Redesigning a minibinder against a Fluviispira LprI-domain protein

The target was the lysozyme inhibitor LprI N-terminal domain-containing protein from Fluviispira.

Target sequence: MIKLIKMAIVITPILFVTNSFSQEMSMTERNQIEQDCNASNQRNMEILRAYGNRTVSAETLLQKCINSRIEISIFNSYNTIENTQELYSYTVSALENKLAELQNINTPESILEYKCLEKQKFAIEFATLANESFLKRALITANNLLRFNCDK

Starting minibinder: MRRRRRRRRRRILLEVLNEVAERLDELREEGSLEDPREVYESIREIVKSYGLSSFELSGVADAAVALFLDDDDQEVYGILFDQFIEEEEE

All structures and binding outcomes here were computed, and none was checked by experiment.

The first variant, V60K+L80F, was predicted to strongly disfavor complex formation. In the starting binder, Val60 on helix 3 rested against the target's Phe126, and Leu80 on helix 4 against its Leu48 and Tyr51. The variant could not be placed reliably on the target. A charge beside an aromatic ring or a bulkier side chain in a snug spot could each have been responsible.

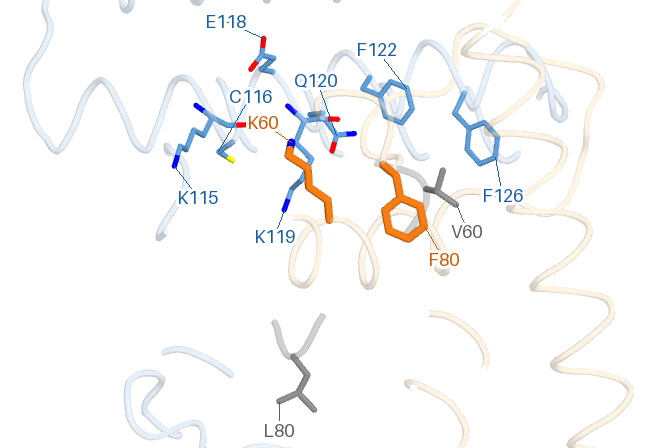
V60K+L80F laid onto the earlier design's pose, with old side chains in gray, new ones in orange and target residues, including Lys119, Phe122 and Phe126, in blue. Only one of the repeated predictions is pictured each time, with dashes for its possible hydrogen bonds; the text goes by what most predictions agree on, which may be fewer bonds.

R37K kept the binder's predicted affinity about the same. Arginine and lysine at this helix 2 position both leaned on the target's Tyr51, as suits two long, positively charged side chains. The starting design remained the parent sequence, the best so far and the basis for the next variant.

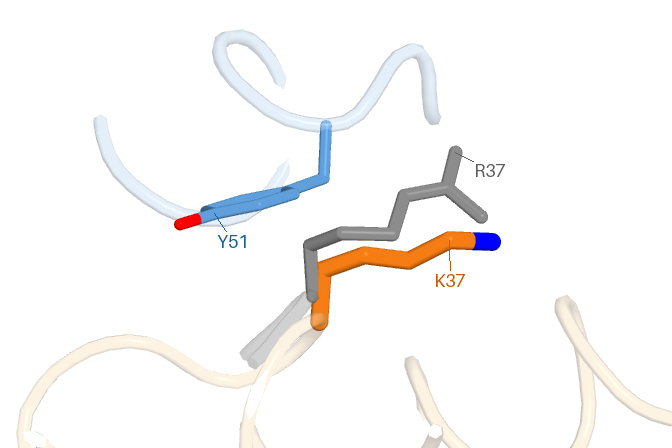
R37K beside the target's Tyr51.

The L67K variant outperformed the parent sequence in modelled binding and replaced it. On helix 3, lysine lay against the target's Phe134 just as leucine had, presumably using its hydrocarbon stem. Elsewhere, binder Ser58 gained a hydrogen bond to target Lys119, while binder Gln74 lost one to target Arg137. These trades did not clearly explain the gain.

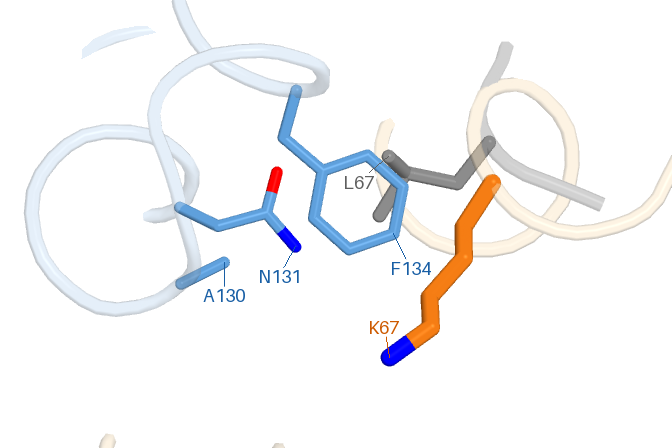
L67K with the target's Ala130, Asn131 and Phe134.

D71P looked like a wash in the prediction and was not kept. Asp71 on binder helix 4 had formed a salt bridge with the target's Arg137, whereas proline only grazed the target's Arg69. Binder Asp72 picked up a backbone hydrogen bond to target Asn44, so the lost bridge was apparently either dispensable or compensated.

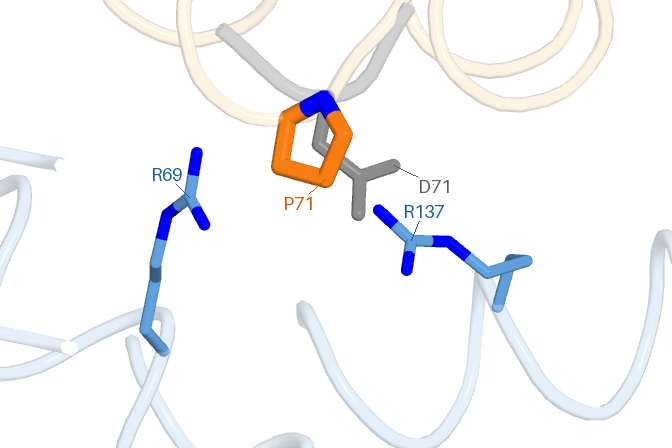
D71P with the target's Arg69 and Arg137.

The computed consequence of D62Y+Q74D+L80R was greatly weakened binding. In the parent sequence, Asp62 paired with target Lys119, Gln74 brushed target Arg137, and Leu80 sat against target Leu48 and Tyr51. No dependable bound arrangement emerged for the variant. Removing a salt bridge and putting a charge on a hydrophobic patch were both plausible causes.

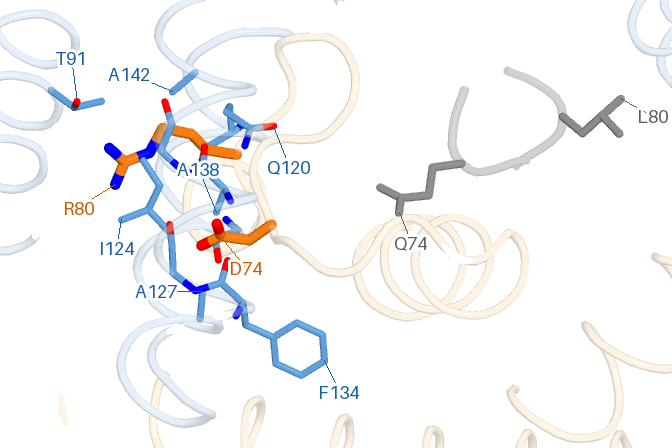
L80R and Q74D laid onto the earlier design's pose, with target residues including Ala123, Ile124, Phe134 and Leu135.

Between D62S+L80K and the parent sequence, the predicted advantage went to the parent by a wide margin. Again the complex could not be modelled with confidence. Serine lacked the charge that binder Asp62 had offered target Lys119, and lysine brought a charge to the position facing target Leu48 and Tyr51. Since both positions had again changed together, their effects could not be separated.

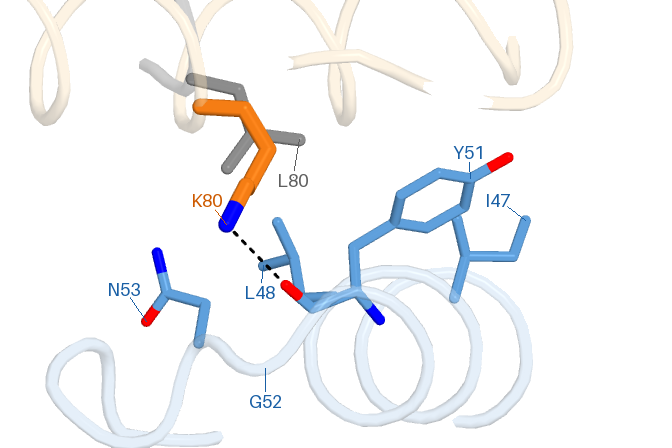
L80K with the target's Ile47, Leu48 and Tyr51.

R9Q+R10K+I79M was expected to make complex formation much less favorable. On binder helix 1, Arg9 had formed a salt bridge with target Glu125, and Arg10 had lain along target Leu129. Gln9 merely skimmed target Phe122, and Lys10 found no lasting partner. On helix 4, Met79 kept isoleucine's contact with target Leu48 and also reached the target's Val56, Leu61 and Lys64. That wider reach seemingly could not offset the helix 1 losses, or the loosened hold of binder Ser58 and Asp62 on target Lys119.

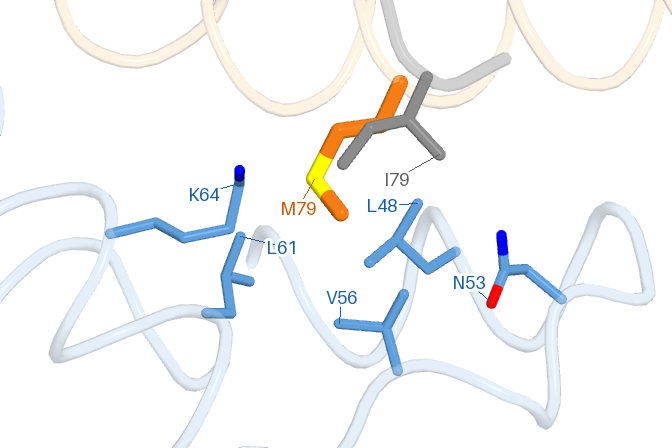
I79M among the target's Leu48, Val56, Leu61 and Lys64.

D62E+A63I+K67M raised predicted affinity greatly and became the parent sequence. All three substitutions sat on binder helix 3. Glu62 exchanged aspartate's salt bridge with target Lys119 for a hydrogen bond to target Gln120. Ile63 kept alanine's contact with target Phe126 and extended to target Ala127, while Met67 took over from lysine against target Phe134. Binder Val16 also joined in on Phe126. Fuller coverage of this nonpolar face probably helped, though no single substitution could be credited.

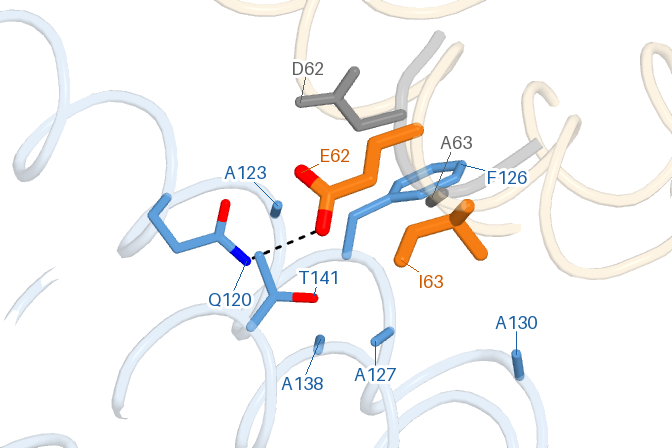
A63I and D62E with the target's Gln120, Ala123, Phe126 and Ala127.

The F55M+A66L variant surpassed the parent sequence in modelled binding, and both substitutions were carried forward. On helix 3, Met55 touched the same target residues as phenylalanine had: Glu118, Lys119 and Phe122. Binder Ala66 had hardly reached target Phe134, but leucine settled against both it and target Arg137. Binder Glu62 also gained a salt bridge with target Lys119. Filling the space at position 66 was an appealing explanation, although the pair was only tested together.

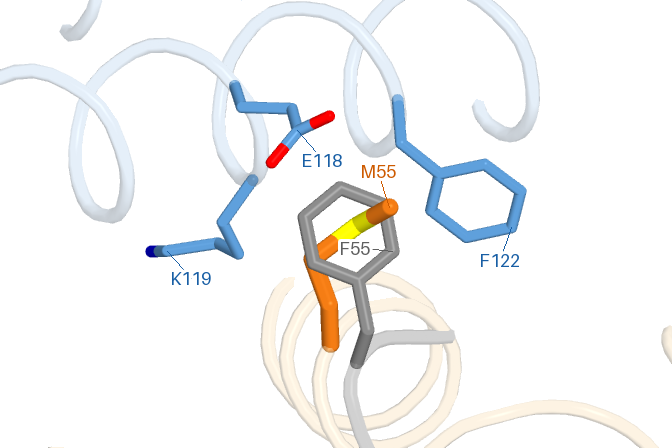
F55M with the target's Glu118, Lys119 and Phe122.

Q74N looked like a step backward in the prediction. Gln74 on binder helix 4 hydrogen-bonded to the target's Arg137 in the parent sequence, whereas asparagine scarcely met it. Both side chains end in an amide, but asparagine is one carbon shorter, which suggested that reach mattered here.

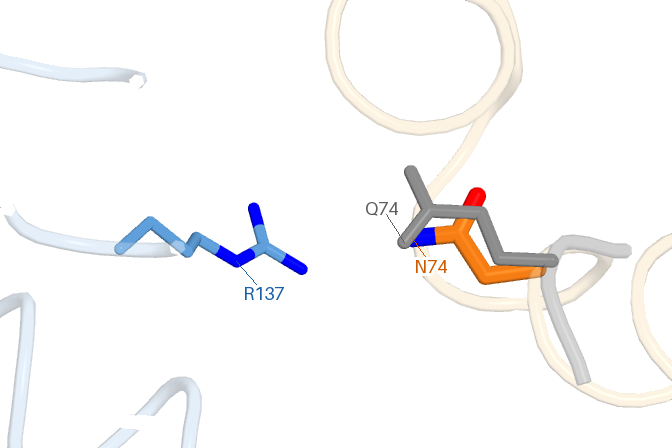
Q74N beside the target's Arg137.

The result of D72L was much weaker computed binding. Asp72 on binder helix 4 had made a salt bridge with target Arg69 and a backbone hydrogen bond to target Asn44. Leucine held on to nothing consistently, and distant binder contacts with target Phe122 and Phe126 also lapsed. The aspartate may therefore have helped to seat the whole binder.

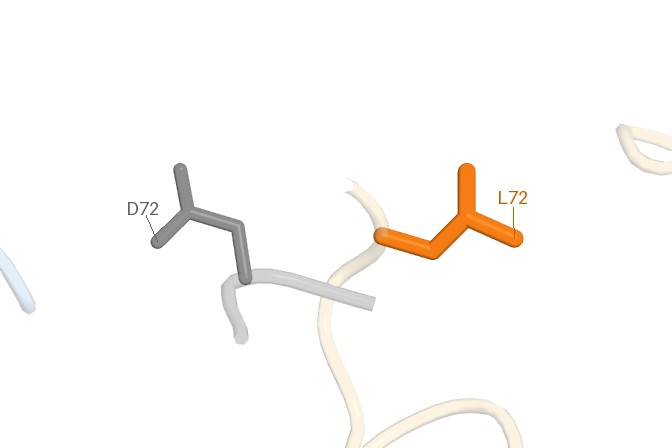
D72L, with the old binder laid onto the new pose and no target residue near enough to draw.

Set against R10Q+L13V+Q83H, the parent sequence held a large predicted advantage. On binder helix 1, Gln10 stayed against target Leu129 but lacked arginine's hydrogen bond to target Thr128. The smaller Val13 touched the target's Phe126 and Leu129, where leucine had spanned its Phe122, Glu125 and Phe126. On helix 4, Gln83 had hydrogen-bonded to target Asn53 and the backbone of target Tyr51; histidine bonded to the backbone of target Gly52 instead. Binder Val16 and Leu17 also came away from Phe126, so the damage may have had several sources.

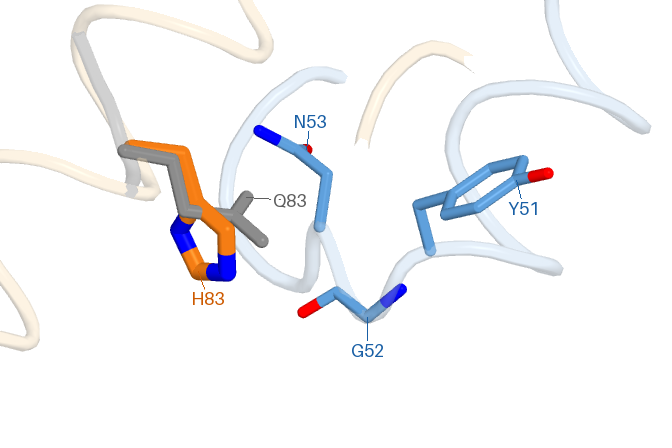
Q83H with the target's Tyr51, Gly52 and Asn53.

I63V+L66A was predicted to disfavor complex formation. Both substitutions shortened side chains on binder helix 3. Val63 kept the target's Ala123 and Phe126 but lost its Ala127, and Ala66 made only glancing contact with target Phe134 and Arg137, where leucine had fitted closely. This supported the idea that the surface rewards some nonpolar bulk.

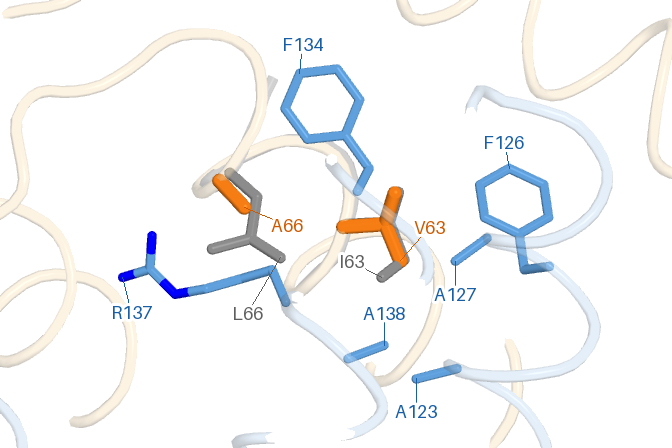
I63V+L66A with the target's Phe126, Ala127, Phe134 and Arg137.

E62Q lowered the binder's modelled affinity. Glutamine preserved the hydrogen bond from helix 3 to target Gln120 and touched target Ala123, but being neutral it could not keep the salt bridge with target Lys119. Binder Asp82 paired with that lysine instead, while some contacts with target Phe122 and Phe126 fell away. Since glutamine and glutamate are nearly the same shape, charge was the likely difference.

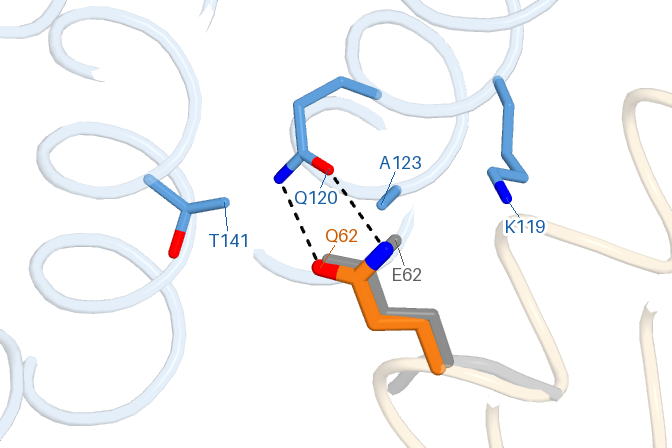
E62Q with the target's Lys119, Gln120 and Ala123.

The M55K+L80I variant fell far short of the parent sequence in predicted binding. Binder Lys55 stayed against the target's Glu118 and Phe122 and even formed a salt bridge with the former, but lost methionine's contact with target Lys119. Binder Ile80 met target Leu48 and Tyr51, as leucine had. Elsewhere, binder Leu13, Leu17 and Arg37 let go of target Phe122, Phe126 and Tyr51, respectively. Either the new charge or the altered branching may have disturbed the wider fit.

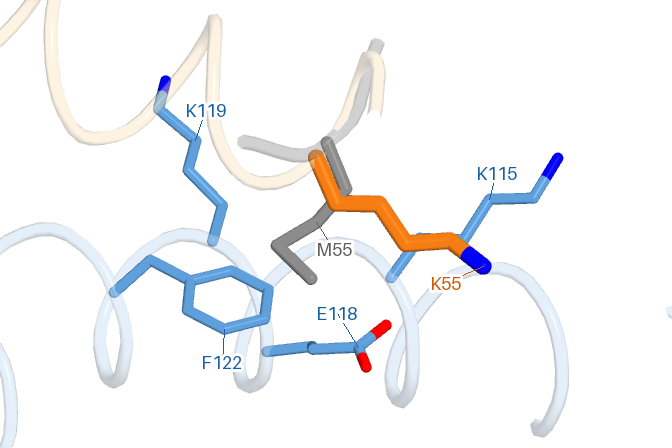
M55K with the target's Lys115, Glu118, Lys119 and Phe122.

G59N+D73E+E75P looked like a big step backward in the model, and the binder shifted on the target. Gly59 on helix 3 had lightly touched the target's Lys119, Phe122 and Ala123; asparagine pressed against that lysine and hydrogen-bonded to it. On helix 4, Glu73 lost aspartate's salt bridge with target Arg43, while Pro75 kept glutamate's contact with target Lys64. Binder Leu13 also left target Glu125 and Phe126. Crowding where glycine had been was one possible cause, and the lost bridge another.

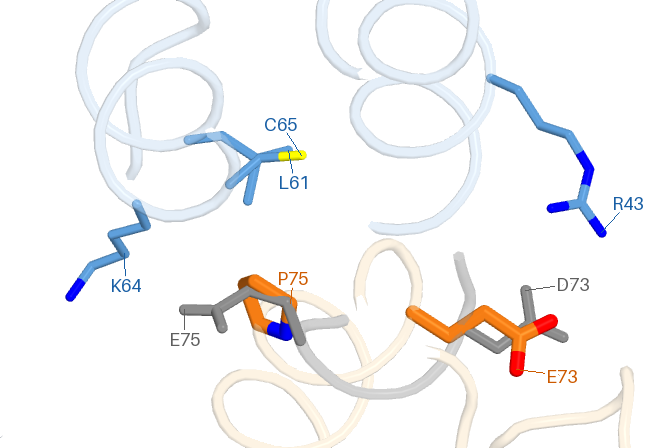
E75P and D73E with the target's Arg43, Leu61, Lys64 and Cys65.

The predicted consequence of I63V+E75P was roughly preserved binding, so the parent sequence stayed. This time binder Val63 retained all of isoleucine's target partners, Ala123, Phe126 and Ala127. Pro75 only brushed target Lys64, on which glutamate had rested, while binder Ile79 gained contact there. Unless these substitutions offset each other, the earlier variants containing them probably suffered more from their other changes: L66A in one case, G59N or D73E in the other.

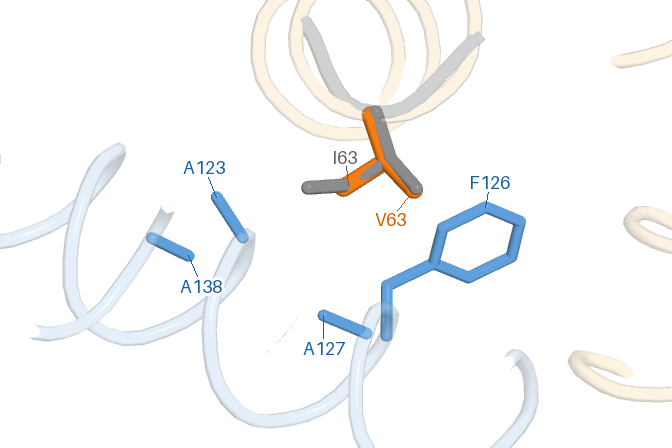
I63V with the target's Ala123, Phe126, Ala127 and Ala138.

Between F84Q and the parent sequence, computed binding favored the parent. Phe84 on binder helix 4 had lain against the target's Tyr51, whereas glutamine made no stable contact. Binder Glu62 also lost its salt bridge with target Lys119. A flexible amide was probably a poor replacement for a ring next to tyrosine.

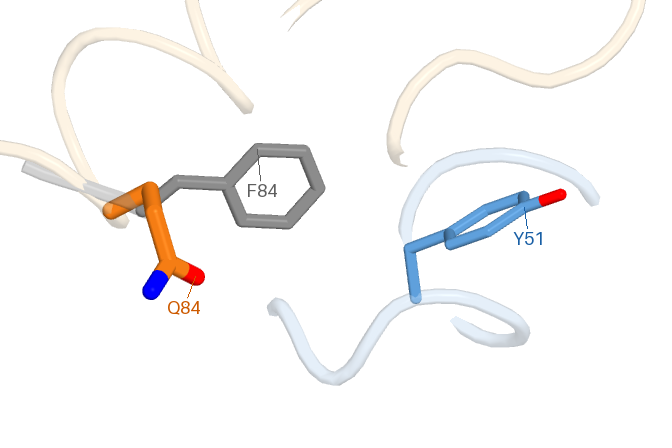
F84Q beside the target's Tyr51.

The best design overall was the one reached with F55M+A66L. Relative to the start it carried F55M+D62E+A63I+A66L+L67M, and it was predicted to bind far better, with a confidently modelled interface.

Final sequence: MRRRRRRRRRRILLEVLNEVAERLDELREEGSLEDPREVYESIREIVKSYGLSSMELSGVAEIAVLMFLDDDDQEVYGILFDQFIEEEEE

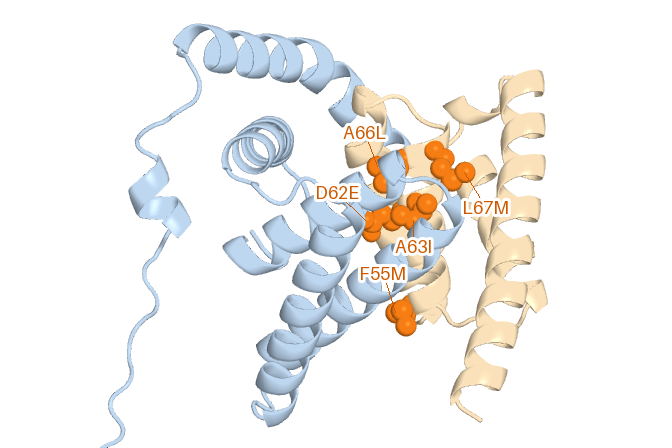
The whole final complex, with the target in pale blue, the binder in pale orange and side chains that differ from the start as orange spheres.

The predictions favored a binder that covered the target's Phe122, Phe126 and Phe134 with nonpolar side chains. Binder Leu13, Val16 and Leu17 did this from helix 1, and Met55, Val60, Ile63, Leu66 and Met67 from helix 3. Position 63 seemed to accept valine and position 67 several long side chains, while position 66 appeared to prefer leucine to alanine. At a second patch, the target's Leu48 and Tyr51, the favored binder offered Val76, Ile79, Leu80 and an aromatic ring at position 84.

Around these patches, the predictions favored polar binder residues of matching charge and length: Glu62 for target Lys119 and Gln120, Asp72 for target Arg69, and Gln74 for target Arg137. They argued against neutralizing either acid, shortening that glutamine or replacing binder Phe84 with a polar residue. Every variant that altered binder Leu80 or Arg10 fared far worse, though always alongside other substitutions, so both were best left alone. A new salt bridge or hydrogen bond was no guarantee of better predicted binding when contact with the target's aromatic residues slipped.